User: What surface of the target does this binder cover?

Model: The target is a ScaI family restriction endonuclease from Microbacteriaceae. The 73-residue minibinder lays its first helix across an N-terminal loop and a neighbouring helix, covering a hydrophobic patch rimmed with charges. All structures and binding outcomes here are computed, not measured.

User: Here are the starting sequences.

Target: MFWSRPKSSESPYFDVPDNERQAVTRELLREHPLSGQDVTNAVLDAWEDIFTSTIGVGRIGIDIFPTPQIMGFLLHELIPLRVSSSHNGWRKDSEASEKDLVFEPDLRFSTEVKTSSNSNLIYGNRSYGVENSGRGKKAKSGYYIAVNFQSWREAGRNQPRIRRVRFGWIDSTDWIAQTAETGQASSLPSIVYGSQLAIVFDD

Binder: SLDEPPTVPRLYYVYRFRTRQFIREARDPGVRERLRRYEEELAAIKKRGGTPDEVIAVFARVRQLAAEAARRD

Co-folded model of the target and the binder:
């Protein structure tokens, strides 16, 4: 695994000692229009919406069991809907250049959503860690909501649950490119999880 | 805890970050220069060990200037 790129002068963490990053993150979240509880509620409500849904006659969680990728796509659609329905000024993105959640009064608070069925980690597009990646999507610096959920396999006989929700800040330079032939995704260093992403829900 | 009062270093780093955002977005060179002076003032408060209220007051002026500039753009 390689190191992430240095923080740019545009980062809230530029020239911040490692032991002060968490305090900076807390202040960034204090400024955000959504609280940690607001984020938690939106995620948990979106998750329950899936299990009260059907596709035709097929009841999700009874007749059909969508793959983790599909469950993640459903969260990407439903979390912004739940946020916008309960909080003025928020809407879902309308084009790829926008973040997943747009705050119209001040775009600086717009927020990305990342979901994963991994128990602990989130991943980004392979291109996120590559400088001058003109062929792939570029990572956006800013606020992130990170959601880890159980797959059907992990849940066994129970309904899959949301494992963890994190809320915080990720710089585009935090993503670590995978150089191994087996890697198709970028990853985040442990300091980002420990100091830049606050746990707002932990099952 | 989010309940703890803010400290000057915590406020300084965040307000420096926001001021730099406003500098990059300002179209008027005069506005950019005024914002840079505020950034210098924030750094001076931190360096001398000033109070959170001093940092907050400077950043209130930063936000006011940025809002005025945005209305003109």
């Amino acid at each position: 695994m390689f190191w992430s790129r240095p923080k740019s002068s545009e980062s809230p963490y530029f020239d911040v000692p490692d032991n002060e990053r968490q305090a900076v993150t807390r202040e960034l979240l204090r400024e955000h229009p959504l609280s940690g509880q607001d984020v938690t509620n939106a995620v948990l409500d979106a998750w329950e919406d899936i299990f009260t849904s059907t596709i035709g006659v097929g009841r999700i969680g009874i007749d059909i069991f969508p793959t983790p990728q599909i469950m993640g796509f459903l969260l990407h659609e439903l979390i912004p809907l739940r946020v916008s329905s309960s909080h003025n000024g928020w809407r879902k993105d309308s084009e790829a250049s926008e973040k997943d959640l747009v705050f119209e009064p001040d775009l600086r608070f717009s927020t990305e959503v990342k979901t994963s069925s991994n128990s602990n980690l989130i991943y980004g597009n392979r291109s996120y860690g590559v400088e001058n990646s003109g062929r792939g999507k570029k990572a956006k610096s800013g606020y992130y909501i990170a959601v880890n959920f159980q797959s059907w396999r992990e849940a066994g006989r129970n309904q899959p649950r949301i494992r963890r929700v994190r809320f915080g800040w990720i710089d585009s330079t935090d993503w670590i490119a995978q150089t191994a032939e087996t890697g198709q995704a970028s990853s985040l260093p442990s300091i980002v999880y420990g100091s830049q992403l606050a746990i707002v829900f932990d099952d | 805890s989010l309940d703890e009062p803010p400290t000057v270093p915590r406020l300084y780093y965040v307000y420096r970050f926001r001021t730099r955002q406003f500098i990059r977005e300002a179209r008027d060179p005069g506005v950019r220069e005024r914002l840079r002076r505020y950034e210098e003032e924030l750094a001076a408060i931190k360096k001398r060990g000033g109070t959170p209220d001093e940092v907050i007051a400077v950043f209130a002026r930063v936000r006011q200037l940025a809002a005025e500039a945005a209305r003109r753009d």

Is the binder mutant with Leu11→Tyr, Arg16→Tyr and Arg18→Ile expected to keep, gain or lose binding?

Model: It is likely to lose much of its binding. Originally, Arg16 hydrogen-bonds to the target's Phe14 backbone, while Arg18 pairs with target Glu31 and hydrogen-bonds to target Tyr143. Isoleucine can make neither of Arg18's bonds, a plausible cost, but the mutant cannot be placed reliably enough to check.

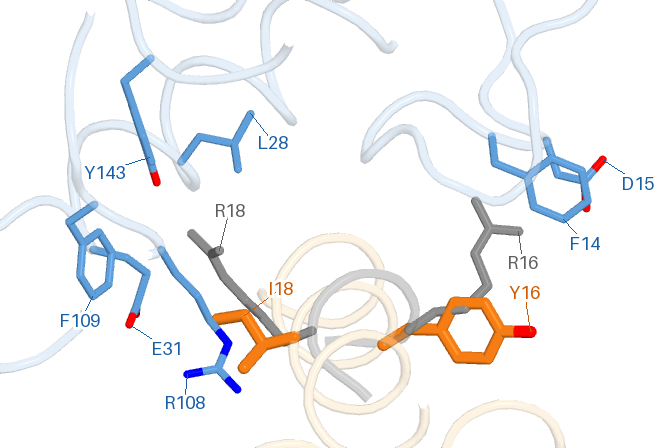
Arg18→Ile and Arg16→Tyr, with old side chains gray, new ones orange, and target residues including Phe14, Glu31 and Tyr143 blue. Here and below, any dashes link polar atoms that lie close in one sampled model; the text counts only contacts that most of the models share.

User: What's the verdict on Arg34→Ala with Val55→Leu?

Model: Favourable: predicted binding improves, and this becomes the working design. These positions, in the second and third helices, make no lasting target contact before or after. Binder Arg10 gains packing against target Arg26, and binder Arg20 loses a hydrogen bond to target Ser9, but neither clearly explains the gain.

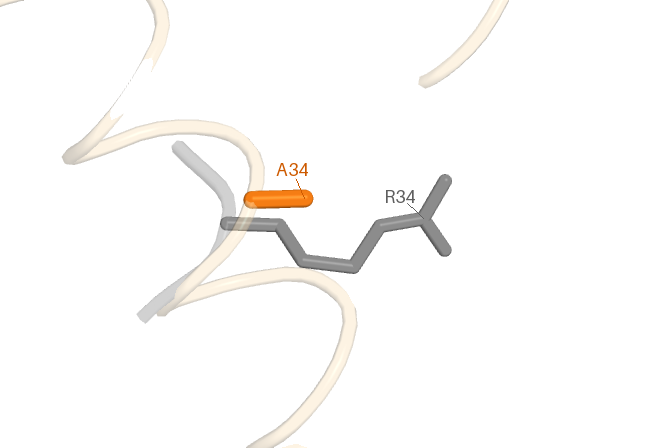
Arg34→Ala, with no target residue close enough to draw.

User: Does Pro9→Ala, Arg10→Gly and Asp73→Glu outperform the working design?

Model: Yes, it is predicted to, and all three are carried forward. Arg10 pairs with target Glu27 but sits near the target's positive Arg26 and Arg30. Glycine gives up that salt bridge and may relieve repulsion. The binder's N-terminal loop also gains contacts, Leu2 with target Leu29 and Arg30, and Glu4 with target Arg26. No single mutation can be credited.

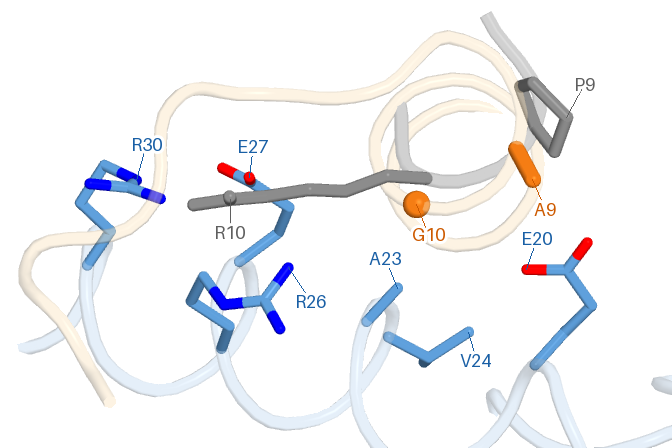
Arg10→Gly and Pro9→Ala near target Glu20, Arg26, Glu27 and Arg30.

User: Before I order Glu4→Met, Phe17→Ile and Arg18→Tyr, do they hurt binding?

Model: Yes, predicted binding suffers badly. Phe17 nestles among target Glu10, Ser11, Pro12, Leu28 and Trp169, whereas the shorter isoleucine reaches only Ser11 and Pro12. Tyr18 loses arginine's bonds to target Glu31 and Tyr143. Met4 keeps the old contacts, so the helix mutations look more responsible.

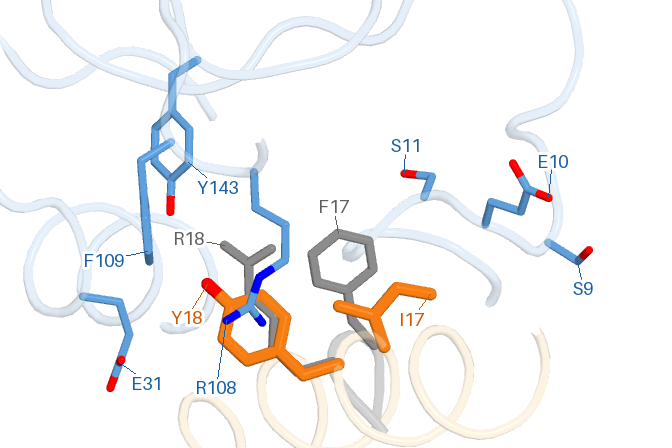
Phe17→Ile and Arg18→Tyr near target Ser11, Glu31, Arg108 and Tyr143.

User: Should Glu4→Asp, Phe17→Gly and Arg18→Lys keep, gain or lose binding?

Model: A large loss is likely. Glycine has no side chain to fill Phe17's pocket. Lys18 keeps the salt bridge to target Glu31 but misses Tyr143, and Asp4 no longer rests against target Arg26.

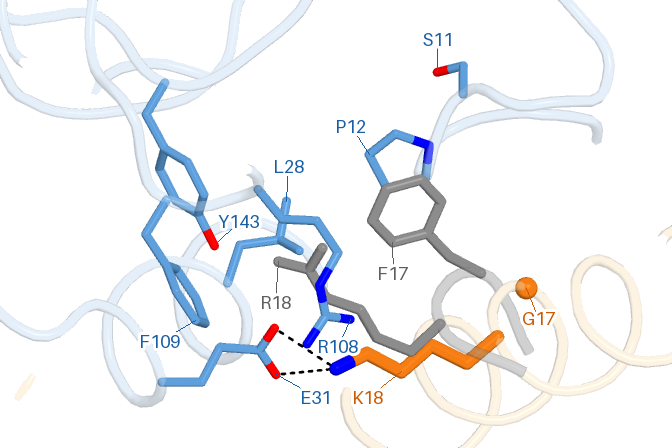
Arg18→Lys and Phe17→Gly near target Pro12, Leu28, Glu31 and Tyr143.

User: What's the verdict on Glu4→Phe with Phe17→Met?

Model: Unfavourable, with weaker predicted binding. Phe4 keeps glutamate's contacts, but Met17 holds only target Pro12 and Trp169. A flexible chain probably fills this pocket less well than a flat ring.

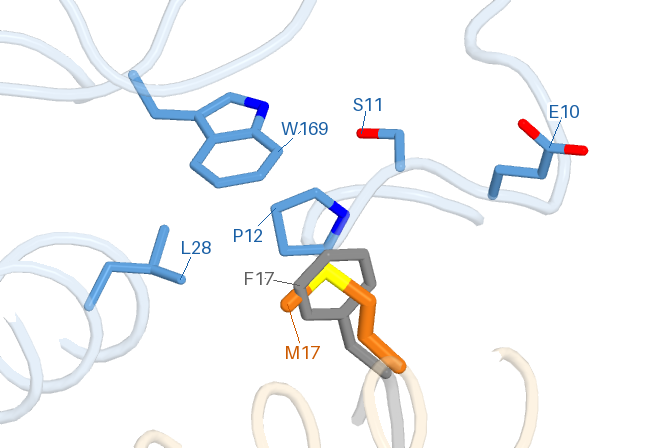
Phe17→Met near target Pro12, Leu28 and Trp169.

User: Is it correct that Leu11→Glu with Glu25→Pro outperforms the working design?

Model: No, it is predicted to fall far short. With no dependable bound structure, the reasons are guesses. Glu11 would put a negative charge where leucine touches target Glu27, while proline removes the salt bridge to target Arg108 and may distort the binder's helix.

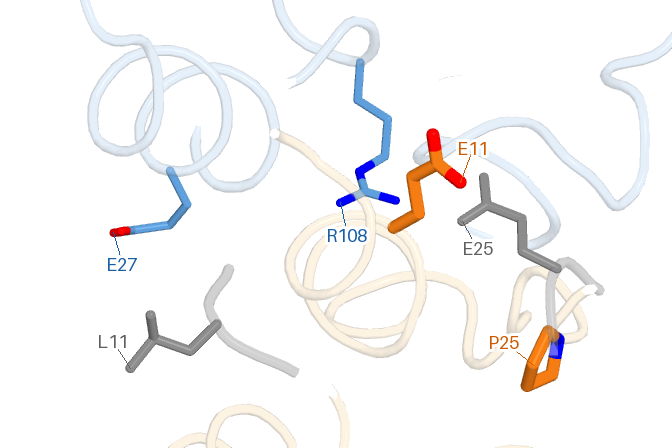
Leu11→Glu and Glu25→Pro, laid onto the earlier design's pose, near target Glu27 and Arg108.

User: Before I order Arg16→Phe with Phe22→Val, does the pair hurt binding?

Model: Yes, modelled binding suffers. Phenylalanine's side chain cannot replace the hydrogen bond to the target's Phe14 backbone, and the small valine loses contact with target Arg108. Binder Gln21 also leaves Arg108, and binder Arg24 loses its salt bridge to target Glu10.

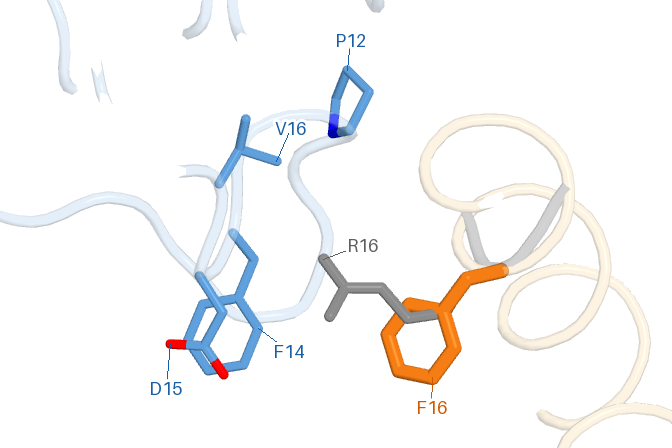
Arg16→Phe near target Pro12, Phe14, Asp15 and Val16.

User: Would Val14→Thr, Phe17→Met and Gln21→Asp keep, gain or lose binding?

Model: They are likely to lose a great deal. Threonine is valine's size but polar, and drops the contacts with the target's hydrophobic Val24 and Leu28. Met17 retains only target Pro12, and Asp21 merely grazes target Arg108, where glutamine packed. The hydrophobic centre appears to loosen.

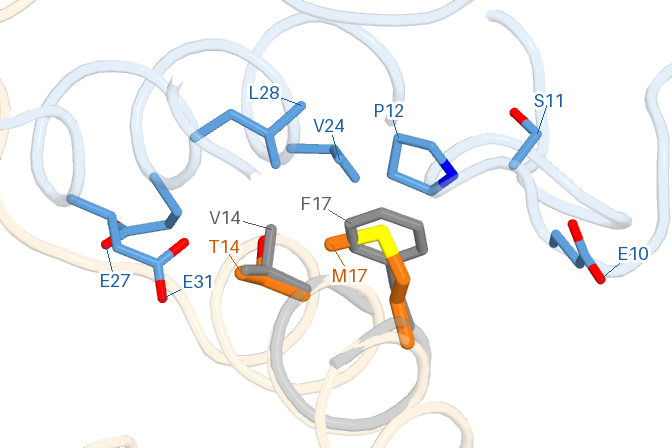
Phe17→Met and Val14→Thr near target Pro12, Val24, Glu27 and Leu28.

User: What's the verdict on Pro5→Ala with Arg20→Gln?

Model: Neutral. Predicted binding is about the same, so the working design stays. Both positions only brush the target before and after, which may explain their tolerance.

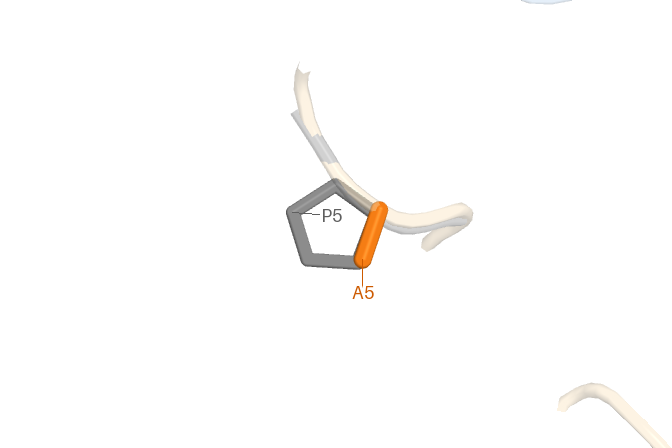
Pro5→Ala, with no target residue close enough to draw.

User: Does the mutant with Leu11→Phe, Arg24→Lys and Glu25→Arg outperform the working design?

Model: No, it is expected to underperform. Lys24 preserves the salt bridge to target Glu10, but Arg25 loses the one to target Arg108 and may repel it. Binder Gln21 and Phe22 also leave that arginine, and Phe11 touches target Glu27 less than leucine does.

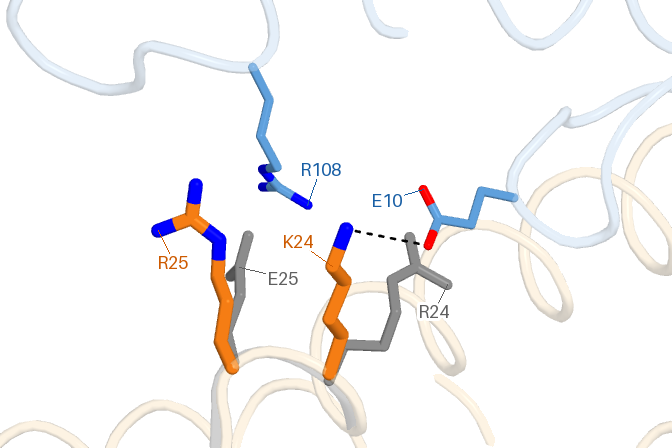
Arg24→Lys and Glu25→Arg near target Glu10 and Arg108.

User: Before I order Tyr13→Ile with Arg24→His, does it hurt binding?

Model: Yes, predicted binding drops sharply. Tyr13 lies across target Val16, Pro17 and Val24, and isoleucine misses the proline. Histidine, shorter than arginine and mostly uncharged, loses target Glu10. Binder Val14 also slips off target Val24.

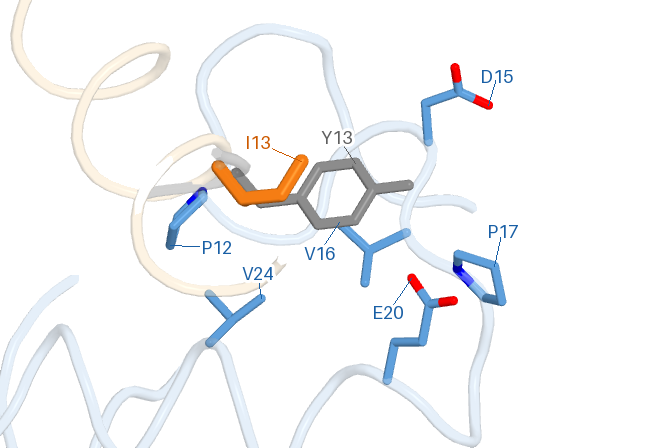
Tyr13→Ile near target Val16, Pro17 and Val24.

User: Are Ala9→Met, Phe17→Trp and Phe22→Tyr expected to keep, gain or lose binding?

Model: They are likely to lose binding. Met9 gains packing against target Glu20, and Trp17 occupies the pocket with a new hydrogen bond to the target's Glu10 backbone. However, Tyr22 only skims target Arg108, and binder Arg18 loses its bond to target Tyr143. The larger ring at position 17 may displace its neighbour.

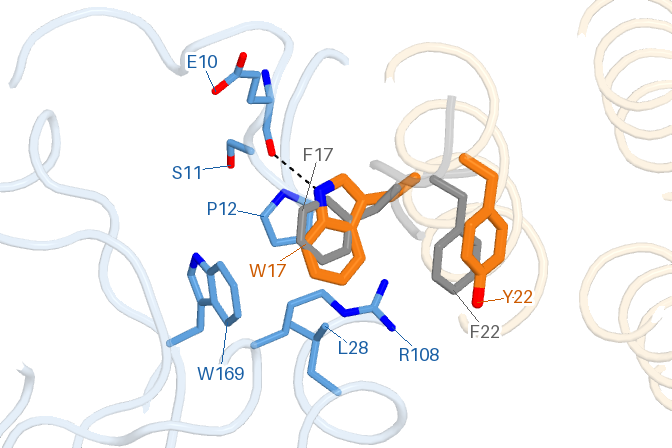
Phe17→Trp and Phe22→Tyr near target Glu10, Arg108 and Trp169.

User: What's the verdict on Glu4→Gln, Tyr13→Lys and Glu25→Phe?

Model: Unfavourable, with much weaker predicted binding. Gln4 and Lys13 add hydrogen bonds to target Arg26 and the Asp15 backbone, respectively. But Lys13 loses target Pro17, Phe25 loses target Arg108, and binder Val14 leaves target Val24. The new bonds apparently cannot compensate.

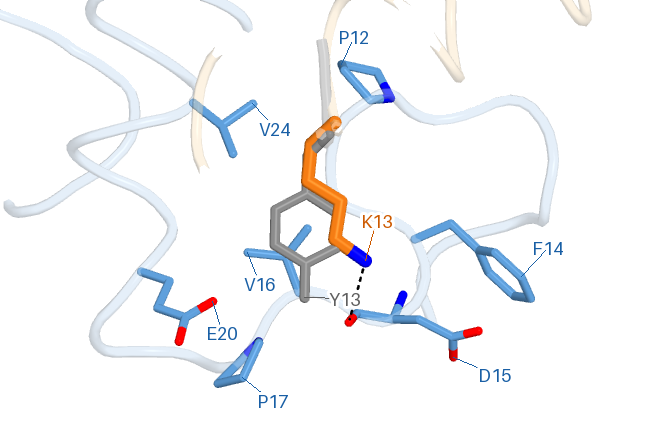
Tyr13→Lys near target Asp15, Val16, Pro17 and Val24.

User: Is it correct that Glu25→Asp with Phe59→Tyr outperforms the working design?

Model: No, they are predicted to be on par, and neither mutation is kept. The shorter Asp25 loses the salt bridge to target Arg108, while Tyr59, on the third helix, turns a glancing contact with target Glu31 into a hydrogen bond. Either these changes offset each other or neither matters much.

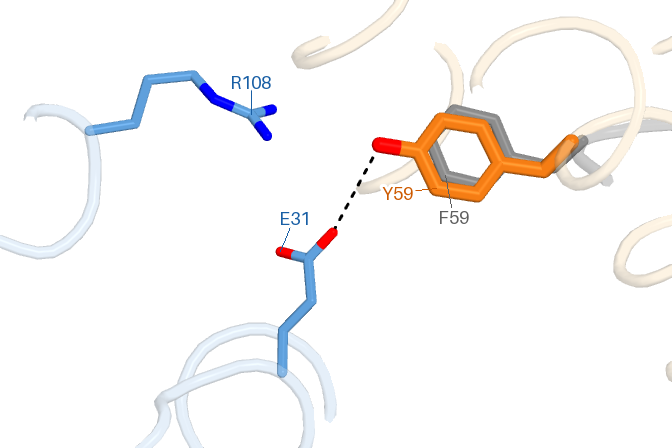
Phe59→Tyr near target Glu31 and Arg108.

User: Before I order Tyr13→Leu, Val14→Tyr and Arg20→Asn, do they hurt binding?

Model: Yes, computed binding suffers. Leu13 trades target Pro17 for Glu20. Tyr14 hydrogen-bonds to target Glu31 but leaves Val24, perhaps being too bulky for valine's niche. Asn20 gives up only a faint contact with target Phe14.

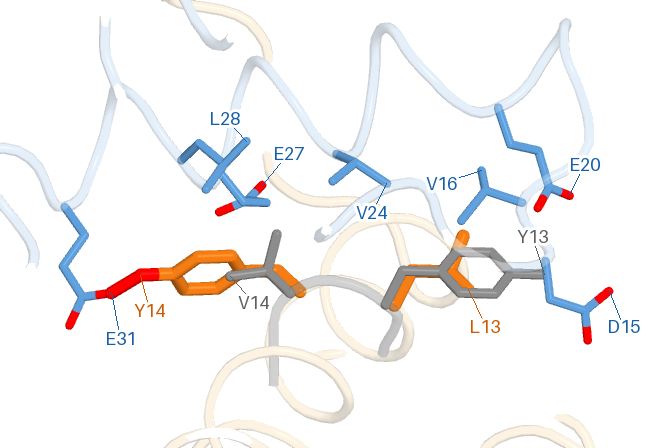
Val14→Tyr and Tyr13→Leu near target Val16, Glu20, Val24 and Glu31.

User: Should Phe17→Trp with Glu25→Phe keep, gain or lose binding?

Model: It is likely to lose binding. Phe25 cannot form the salt bridge to target Arg108. Trp17 again bonds to the target's Glu10 backbone, and again binder Arg18 loses its packing against target Glu31 and its bond to Tyr143. The repetition suggests crowding by tryptophan, though no mutant isolates it.

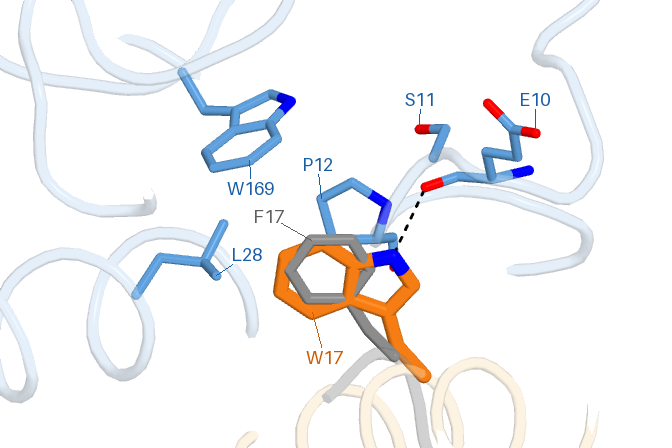
Phe17→Trp near target Glu10, Pro12, Leu28 and Trp169.

User: Which design comes out best?

Model: The working design, carrying Pro9→Ala, Arg10→Gly, Arg34→Ala, Val55→Leu and Asp73→Glu. It is predicted to bind far better than the start, with a confidently modelled interface.

Its sequence is: SLDEPPTVAGLYYVYRFRTRQFIREARDPGVREALRRYEEELAAIKKRGGTPDELIAVFARVRQLAAEAARRE

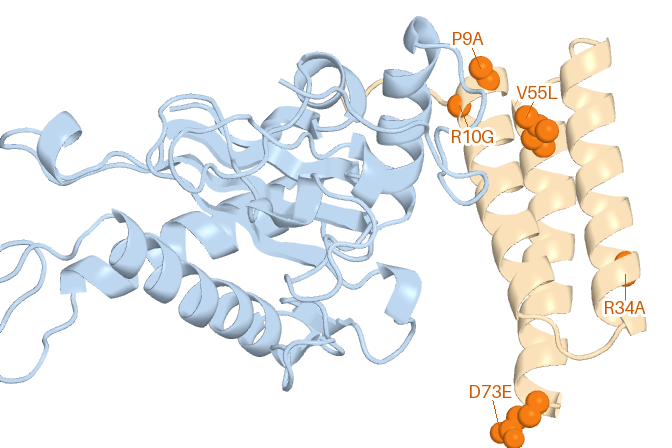
The final complex, with the target pale blue, the binder pale orange and side chains that differ from the start as orange spheres.

User: What does this target want from a binder?

Model: The predictions favour a hydrophobic centre on the binder's first helix, although the mutations come in groups, so each preference is an inference. Phe17 suits the pocket around target Pro12, Leu28 and Trp169. A small, nonpolar Val14 fits against target Val24 and Leu28, and the aromatic Tyr13 covers target Val16 and Pro17.

Around that centre, they favour matched polar partners: Arg18 for target Glu31 and Tyr143, Arg16 for the target's Phe14 backbone, and a positive residue at position 24 for target Glu10. Binder Gln21, Phe22 and Glu25 surround target Arg108, though the Glu25 salt bridge seems replaceable. Beside target Arg26 and Arg30, they favour a small, uncharged residue at binder position 10, with the binder's N-terminal loop lying alongside.

They argue against shrinking or enlarging Phe17, placing like charges face to face, putting proline late in the binding helix, and trading central hydrophobic packing for extra hydrogen bonds.